# Mutational analysis of a nanobody designed against phosphoribosylanthranilate isomerase

The target is N-(5'-phosphoribosyl)anthranilate isomerase from Planctomycetota, an enzyme of tryptophan biosynthesis.

Target sequence: MIRVKICGITTVEDARMASEAGADALGFNFYQQSPRSVSVEMAVQIAHAIPADVVRVGVFVNETVQSIRRVVEQVGLDQVQLHGDEPPEFLANFVDVSLIRAFRCRDEGWGPVQSYLEQCTKQNVTPAAVLLDAYSANSYGGTGHRLDWHMVADRERSIGDMPTLLAGGLNPDNVGDAITIARPTGVDVASGVETEPGIKSKELVTRFVNASRRAFENPQ

The site combines a helix, several loops and neighboring strands, and the binder is a 125-residue nanobody (VHH).

Starting sequence: QVQLQESGGGLVQPGGSLRLSCAASGFSSSIYAMGWFRQAPGKEREFVAASNLITGKTNYADSVKGRFTISTDNAKNTVYLQMNSLNSGDTAVYYCAAVGTREKKKGVPIFKYYWGQGTQVTVSS

Here is the predicted structure of the unmutated complex.
């Protein structure tokens, strides 16, 4: 199970550094409008340069089935993260792929996520994990919005034992508290460990991974 | 060592049928999914069909729906592809694929695609 995912990897140097720091997974963003996007060619180079036991996660937003499958095969992705508006029936095209379904969370509670997962169950298509991204739910327009970590801690009533990645606004200074309060399966970070969009800081990544591991291994 | 062994390819006339099989061995844990891909000369490898061994759900490429049927024997880690109403567009090397964990290095299971060597299917008029 992924505990620490570093997303928005765009260079071989940052990928090696994040892997050496102890990241379990690296995210490659294939949405060209993202400031953290990476070309397929660069992602192939990165995948060849990092340890085999580091999970390669491709991030896609409203892409076609054919495009996603080509990238999975060309890069050697281990998981696909669907971060757009992909409906439950879209998942049926990937019965052989381990999927992360990302939700841009708002103050609507669990209803939308729960309804989505119920439809997935009806169609016999279930993602391997969900990602809760409270910061991205309101990121356009420049205002930050933090997910209620206590709501995440109480998730079992709504989504059962679904593996859950906490994302949105995480950084080395808050991730320990986020893990202690929310008790997620794992955590995901992009901008909170960067010097500029798509460029990671060795210091911030190392601090993030260390703080996350301490919190997962020694809950208080 | 992970091994995928395809069989059942060959030469067939248009409208004919073939049944491919693929047995998987060497996985350290349960196989997550098995499937079939194909590659015609000068073309990219393309998805044909897959079955998720956990859920039983199947999926097919549009070009083979209604003509091909995927099935599995989970106890033997074997996948089959029944190919009916074959035409010249089905001529290709057919690759078995399996998605499962490689041996753990840090206690974290990682699902990877593993590929067979391929079996030739030729539909000649």
């Amino acid at each position: 199970m992924i505990r620490v995912k570093i997303c928005g990897i765009t260079t071989v140097e940052d990928a090696r550094m994040a892997s050496e720091a102890g990241a379990d997974a690296l995210g490659f963003n294939f949405y060209q409008q993202s400031p953290r996007s990476v070309s397929v060619e660069m992602a192939v180079q990165i995948a060849h340069a990092i340890p085999a036991d580091v999970v390669r996660v491709g991030v896609f937003v409203n892409e076609t089935v054919q495009s996603i499958r080509r990238v999975v095969e060309q890069v050697g992705l281990d998981q696909v993260q669907l971060h757009g508006d992909e409906p439950p029936e879209f998942l049926a095209n990937f019965v052989d792929v381990s999927l992360i379904r990302a939700f841009r969370c708002r103050d609507e509670g669990w209803g939308p996520v729960q309804s989505y997962l119920e439809q997935c169950t009806k169609q016999n298509v279930t993602p391997a994990a969900v990602l809760l991204d409270a910061y991205s739910a309101n990121s356009y327009g420049g205002t930050g919005h933090r997910l209620d970590w206590h709501m995440v801690a109480d998730r079992e009533r709504s989504i059962g034992d679904m593996p859950t990645l906490l994302a949105g606004g995480l950084n080395p200074d808050n991730v320990g508290d986020a893990i202690t309060i929310a008790r997620p399966t794992g955590v995901d970070v992009a901008s909170g460990v960067e010097t500029e969009p798509g460029i990671k800081s060795k210091e911030l990544v190392t601090r993030f991974v260390n703080a996350s591991r301490r919190a997962f291994e020694n809950p208080q | 060592q992970v091994q995928l062994q395809e069989s059942g390819g060959g030469l067939v006339q248009p409208g004919g049928s073939l049944r491919l099989s693929c047995a998987a061995s060497g996985f350290s844990s349960s196989i997550y999914a098995m499937g079939w891909f194909r590659q015609a000369p000068g073309k990219e490898r393309e998805f044909v069909a897959a079955s998720n061994l956990i859920t039983g759900k199947t999926n097919y490429a549009d070009s083979v729906k209604g003509r091909f049927t995927i099935s599995t024997d989970n106890a033997k880690n074997t996948v089959y592809l029944q190919m009916n109403s074959l035409n010249s567009g089905d001529t290709a090397v057919y690759y078995c694929a399996a998605v499962g964990t490689r041996e753990k290095k840090k206690g974290v299971p990682i699902f990877k695609y593993y590929w067979g060597q391929g079996t030739q299917v030729t539909v000649s008029s």

Numbering is sequential along each chain and follows no antibody scheme. All structures and binding effects are computed, and none has been tested experimentally.

Initially, the binder's framework meets target Arg69, Arg70 and Glu73 on the helix. CDR2 lies against target Asn93, Val95, Asp96 and Asn124, while CDR3 reaches target Val55, Asp78 and Asp96. Each round mutates the best design so far.

## Round 1: T55D, K112R

T55D and K112R give a large predicted regression from the starting design. In CDR2, Thr55 packs against target Asn124 and hydrogen-bonds to it through the backbone. In CDR3, Lys112 forms a salt bridge with target Asp78 near the like-charged target Arg56. Arginine keeps the charge, but the variant has no reliable pose, so the cause is unresolved.

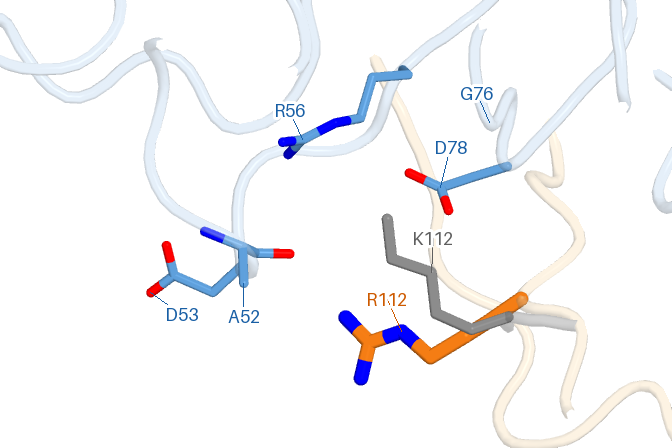
K112R overlaid on the earlier pose near target Arg56 and Asp78, with the old side chain gray, the new one orange and target residues blue. The close-ups each come from a single predicted structure, whose polar contacts are dashed; the text follows the consensus of the predictions, so the two can differ.

## Round 2: K57R, F111Y, K112N

Predicted affinity after K57R, F111Y and K112N is sharply reduced. Beforehand, Lys57 in CDR2 rests on target Val95, and Phe111 in CDR3 grazes target Asp78. Asparagine cannot replace the Lys112 salt bridge, which may contribute, although the variant cannot be placed with confidence.

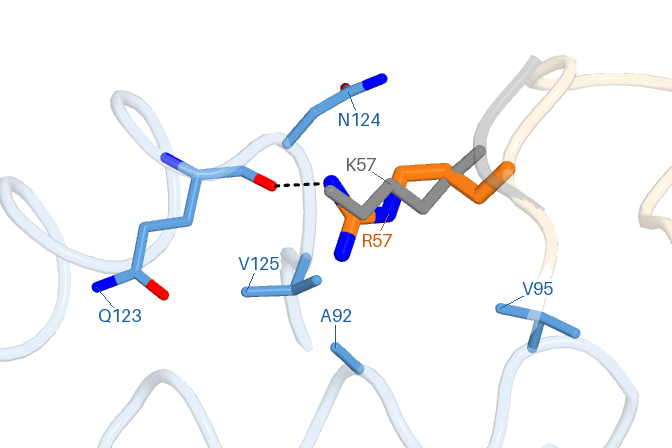
K57R near target Val95, Gln123 and Asn124.

## Round 3: A33V, I110Y

A33V and I110Y send predicted binding far down. Ala33 in CDR1 sits against target Asp96, and Ile110 in CDR3 against target Val55. Both replacements are larger and may crowd these contacts, but no dependable pose emerges to show it.

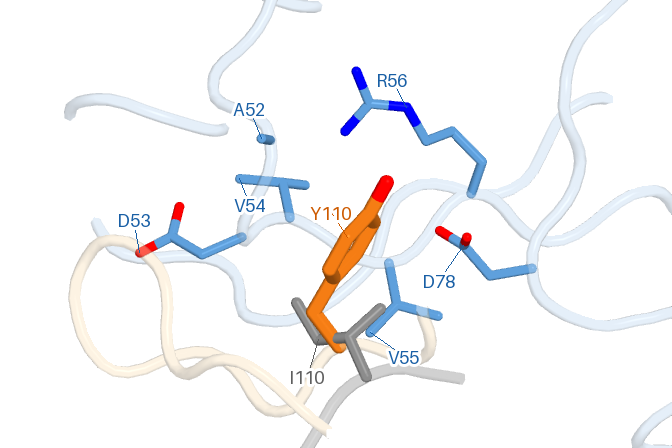
I110Y overlaid on the earlier pose near target Asp53, Val55 and Asp78.

## Round 4: I31L, K106G, V108W

The I31L, K106G, V108W variant is expected to bind more tightly than the starting design. In CDR3, Val108 only brushes target Met1, whereas Trp108 packs against target Ile2, Pro163, Leu165 and Thr185. Burying a large indole ring on this mostly nonpolar surface plausibly drives the gain.

Lys106 skims target Asp53, and its glycine replacement skims target Met1 and Arg3. Position 31 in CDR1 makes no lasting contact with either side chain. Binder Lys112 also loses its unfavorable proximity to target Arg56. All three mutations are carried forward.

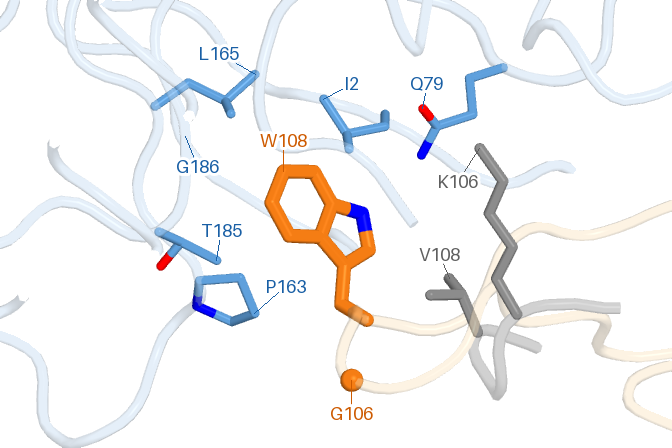
V108W and K106G, with the old binder overlaid on the new pose, near target Ile2, Pro163, Leu165 and Thr185.

## Round 5: Y32R, N59Y

Once Y32R and N59Y are introduced, the modeled interaction weakens greatly. Tyr32 in CDR1 lightly touches target Val95, Asp96 and Val97, and Asn59 in CDR2 packs against target Asn93 and Val95. The added charge or the added bulk could be responsible, but the pose is too uncertain to tell.

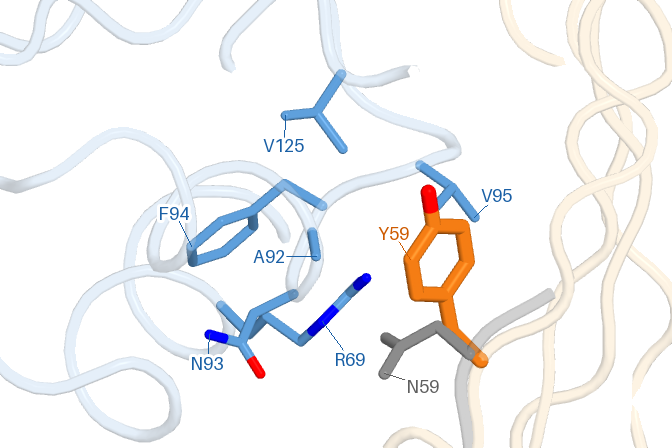
N59Y overlaid on the earlier pose near target Arg69, Asn93 and Val95.

## Round 6: N59L, G107P

Carrying N59L and G107P, the binder forms a much weaker predicted interaction than the best design so far. Leu59 still meets target Asn93 and Val95. In CDR3, Gly107 scarcely reaches target Met1, while Pro107 packs against target Arg3 and Thr185, and binder Trp108 gains target Lys5. These contacts do not explain the loss, which may reflect the missing amide at 59 or a restricted backbone at 107.

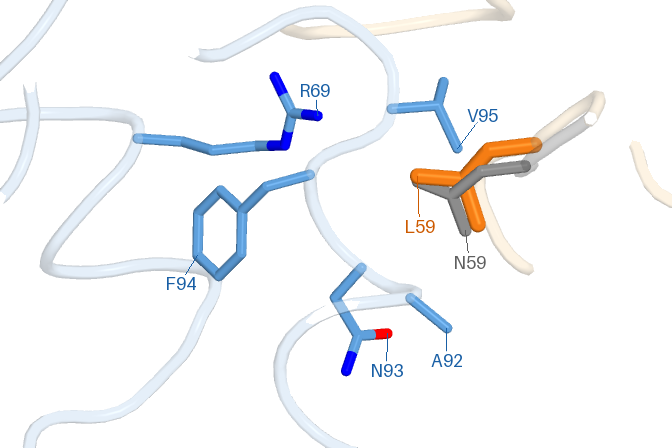
N59L near target Asn93, Phe94 and Val95.

## Round 7: G106K, W108V

G106K and W108V produce a large predicted regression, with no reliable pose. They undo the CDR3 changes of round 4, removing the indole from target Ile2, Pro163, Leu165 and Thr185. Because Leu31 remains, I31L alone does not account for the earlier gain. The Gly106 and Trp108 pair matters, though their shares are not separated.

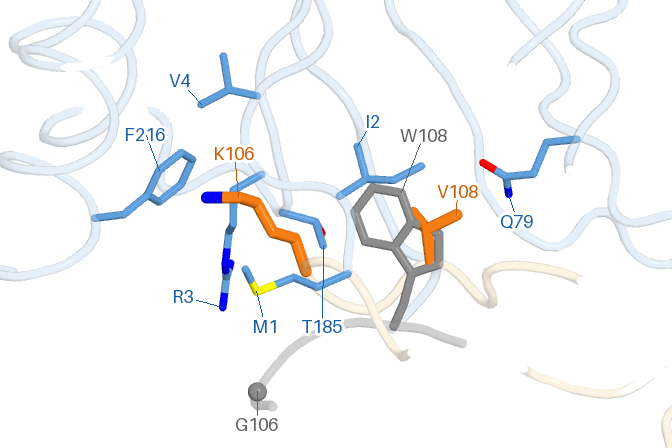
W108V and G106K overlaid on the earlier pose near target Ile2, Arg3, Gln79 and Thr185.

## Round 8: T55D, I110V, Y113S

Computed affinity after T55D, I110V and Y113S is reduced. Asp55 gives up the contacts that threonine makes with target Asn124. In CDR3, Ser113 keeps the hydrogen bond to the target Asp96 backbone but loses tyrosine's bond to that side chain. Val110 retains target Val55 and adds target Ile2 and Asp78.

Elsewhere, binder Ala33 leaves target Asp96, and the framework gains some packing but loses the bonds from Glu44 to target Gln74 and from Arg45 to target Glu73. The lost polar contacts probably outweigh the new packing.

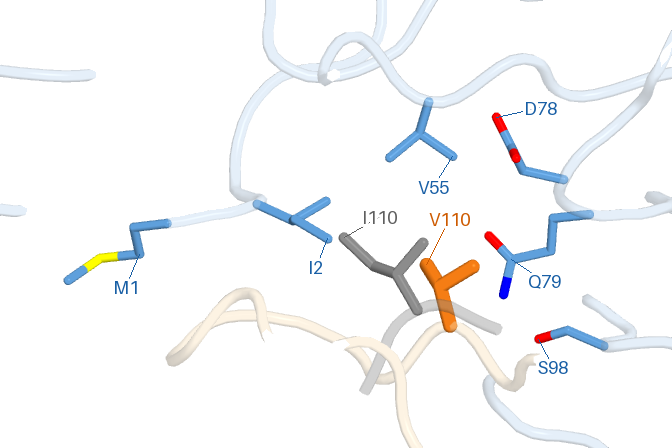
I110V near target Ile2, Val55 and Asp78.

## Round 9: N59Y, G106D, G107T

N59Y, G106D and G107T put predicted binding far below the best design so far. Tyr59 adds target Arg69 to its contacts with target Asn93 and Val95. Asp106 stays marginal near target Met1, against which Thr107 now packs. Binder Trp108 and Ile110 gain target Lys5 and Ile2, respectively. Extra contacts cannot explain the decline, but replacing both glycines may strain the loop.

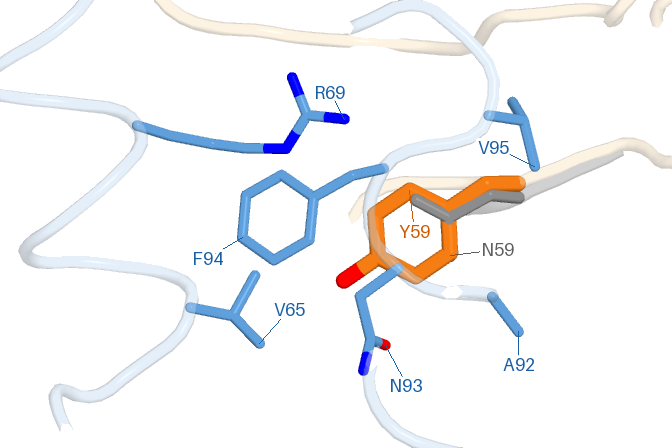
N59Y near target Arg69, Asn93 and Val95.

## Round 10: G100V, I110V

The G100V, I110V variant should, by prediction, bind more tightly than the best design so far. Val110 keeps isoleucine's contact with target Val55 and adds target Ile2. Binder Trp108 extends to target Ala25 and Gly186, and binder Lys57 reaches target Asn124. Position 100 in CDR3 has no stable contact before or after.

The smaller side chain at 110 may let the loop settle closer, or Val100 may stiffen it. The result also suggests that the loss in round 8 stems from T55D or Y113S. Both valines are carried forward.

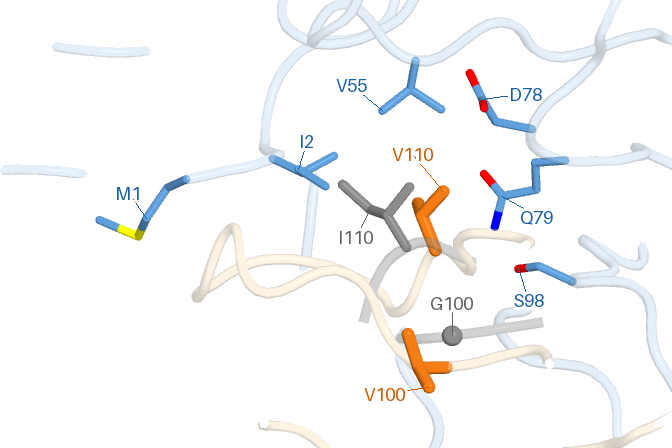
I110V and G100V, with target Ile2, Val55 and Asp78.

## Round 11: A50I, N59I, K105Y

With A50I, N59I and K105Y, the modeled interaction weakens greatly. In the best design so far, Asn59 hydrogen-bonds to the target Asn93 backbone. Isoleucine keeps the packing but cannot make this bond, a likely cost. Ile50 in CDR2 meets target Asp96 as alanine does, placing more nonpolar bulk beside a charge. Position 105 in CDR3 stays peripheral near target Met1, and binder Lys57 loses target Asn124.

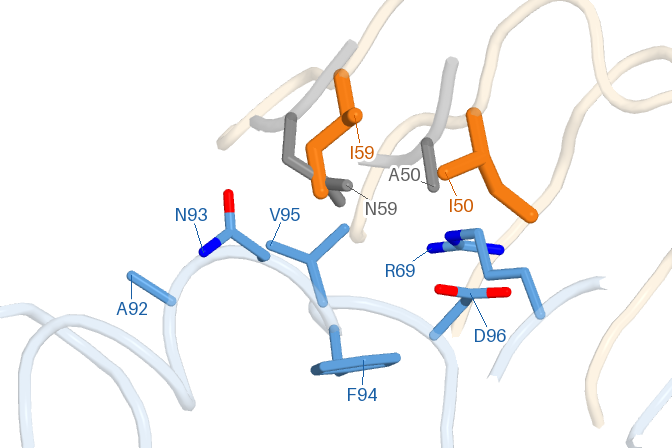
N59I and A50I near target Asn93, Val95 and Asp96.

## Round 12: S28T, T101P

Carrying S28T and T101P, the binder forms a stronger predicted interaction than the best design so far. Neither position 28 in CDR1 nor 101 in CDR3 contacts the target consistently, before or after. Binder Asn59, however, gains a hydrogen bond to the target Val95 backbone. The effect is presumably indirect, perhaps through proline preorganizing CDR3. Both mutations are carried forward.

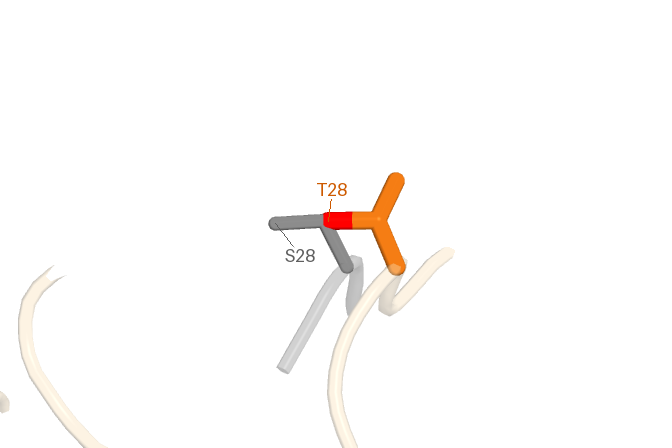
S28T, with no target residue close enough to be drawn.

## Round 13: N59Q, G107F

N59Q and G107F give a large predicted regression. The longer Gln59 keeps the bond to the target Asn93 backbone and adds one to target Arg69, but loses the bond to target Val95. Phe107 packs against target Met1, Arg3 and Thr185, where glycine makes only slight contact. Binder Lys57 gains target Val125, while Trp108 loses target Ala25 and Gly186, suggesting that the new ring displaces it.

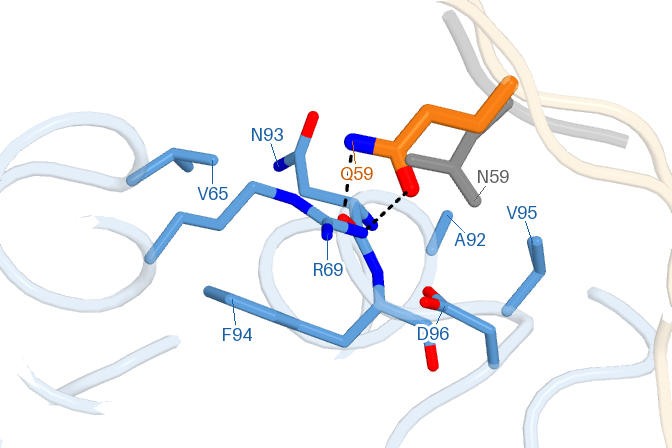
N59Q near target Arg69, Asn93 and Val95.

## Round 14: N59E, R102V, G107W

Predicted affinity after N59E, R102V and G107W is sharply reduced. Glu59 forms a salt bridge with target Arg69, but loses asparagine's backbone bonds and approaches the like-charged target Asp96. In CDR3, Val102 forfeits arginine's salt bridge with target Asp78 and its bond to the target Asp53 backbone.

Trp107 packs broadly, including against target Arg3, Lys5 and Leu165, and hydrogen-bonds to target Gln79. Binder Lys104 also gains contacts around target Asp53. However, binder Trp108 loses target Ile2 and Arg3, and Phe37 loses target Glu73. The two tryptophans may compete for one surface.

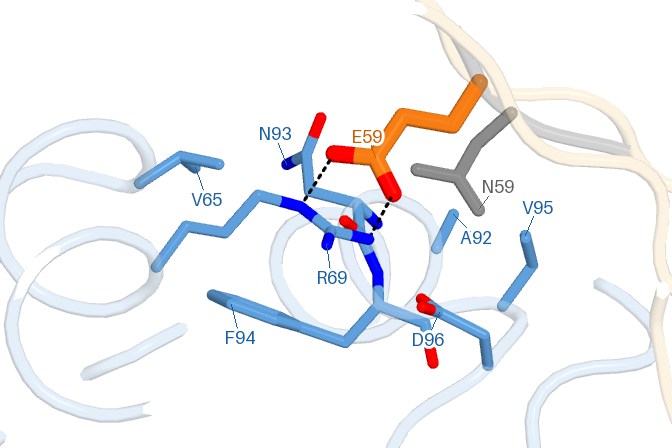
N59E near target Arg69, Asn93, Val95 and Asp96.

## Round 15: A33Y, N59D

A33Y and N59D send computed binding far down and leave no trustworthy pose. Tyrosine may be too large for the space Ala33 occupies against target Asp96. Aspartate matches Asn59 in size but lacks its hydrogen-bond donor, and would bring negative charge near that same target residue.

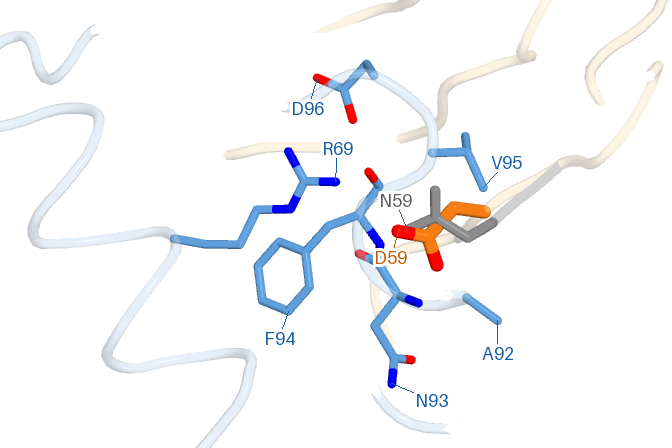
N59D overlaid on the earlier pose near target Asn93, Val95 and Asp96.

## Final design

The best design overall is that of round 12, carrying S28T, I31L, G100V, T101P, K106G, V108W and I110V. It is predicted to bind far better than the starting design, and its interface is modeled with confidence.

Final sequence: QVQLQESGGGLVQPGGSLRLSCAASGFTSSLYAMGWFRQAPGKEREFVAASNLITGKTNYADSVKGRFTISTDNAKNTVYLQMNSLNSGDTAVYYCAAVVPREKKGGWPVFKYYWGQGTQVTVSS

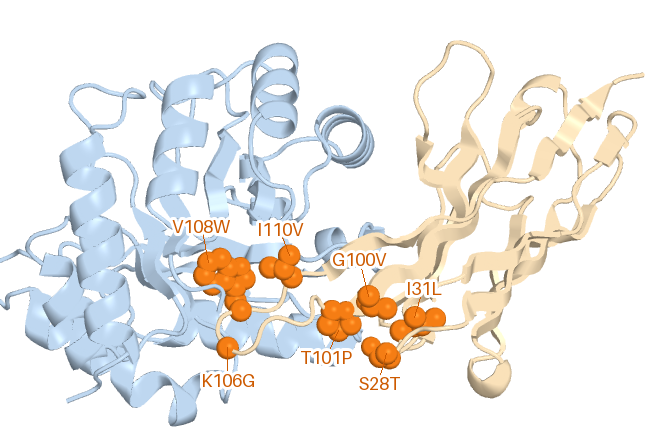
The final complex, with the target pale blue, the binder pale orange and side chains that differ from the start as orange spheres.

## What the target wants from a binder

The predictions favor a large aromatic side chain at binder position 108, covering the strand surface around target Ile2, Ala25 and Leu165 and hydrogen-bonding to target Gln79. They favor glycines at 106 and 107 and a compact hydrophobic residue at 110, against target Ile2 and Val55. Binder Pro109 and Phe111 extend this patch to target Pro163 and Val97, respectively, and Val100 and Pro101 may support the loop indirectly.

The favored polar contacts pair binder Asn59 with the target Asn93 and Val95 backbone, Thr55 with target Asn124, Tyr113 with target Asp96, Arg102 with target Asp78, and Arg45 with target Glu73.

The models disfavor added bulk at binder positions 33 and 50, aspartate at 55, loss of Lys112, and every tested replacement of Asn59 or Gly107, even those that add contacts. Each was tested alongside other mutations, so these individual preferences remain inferences.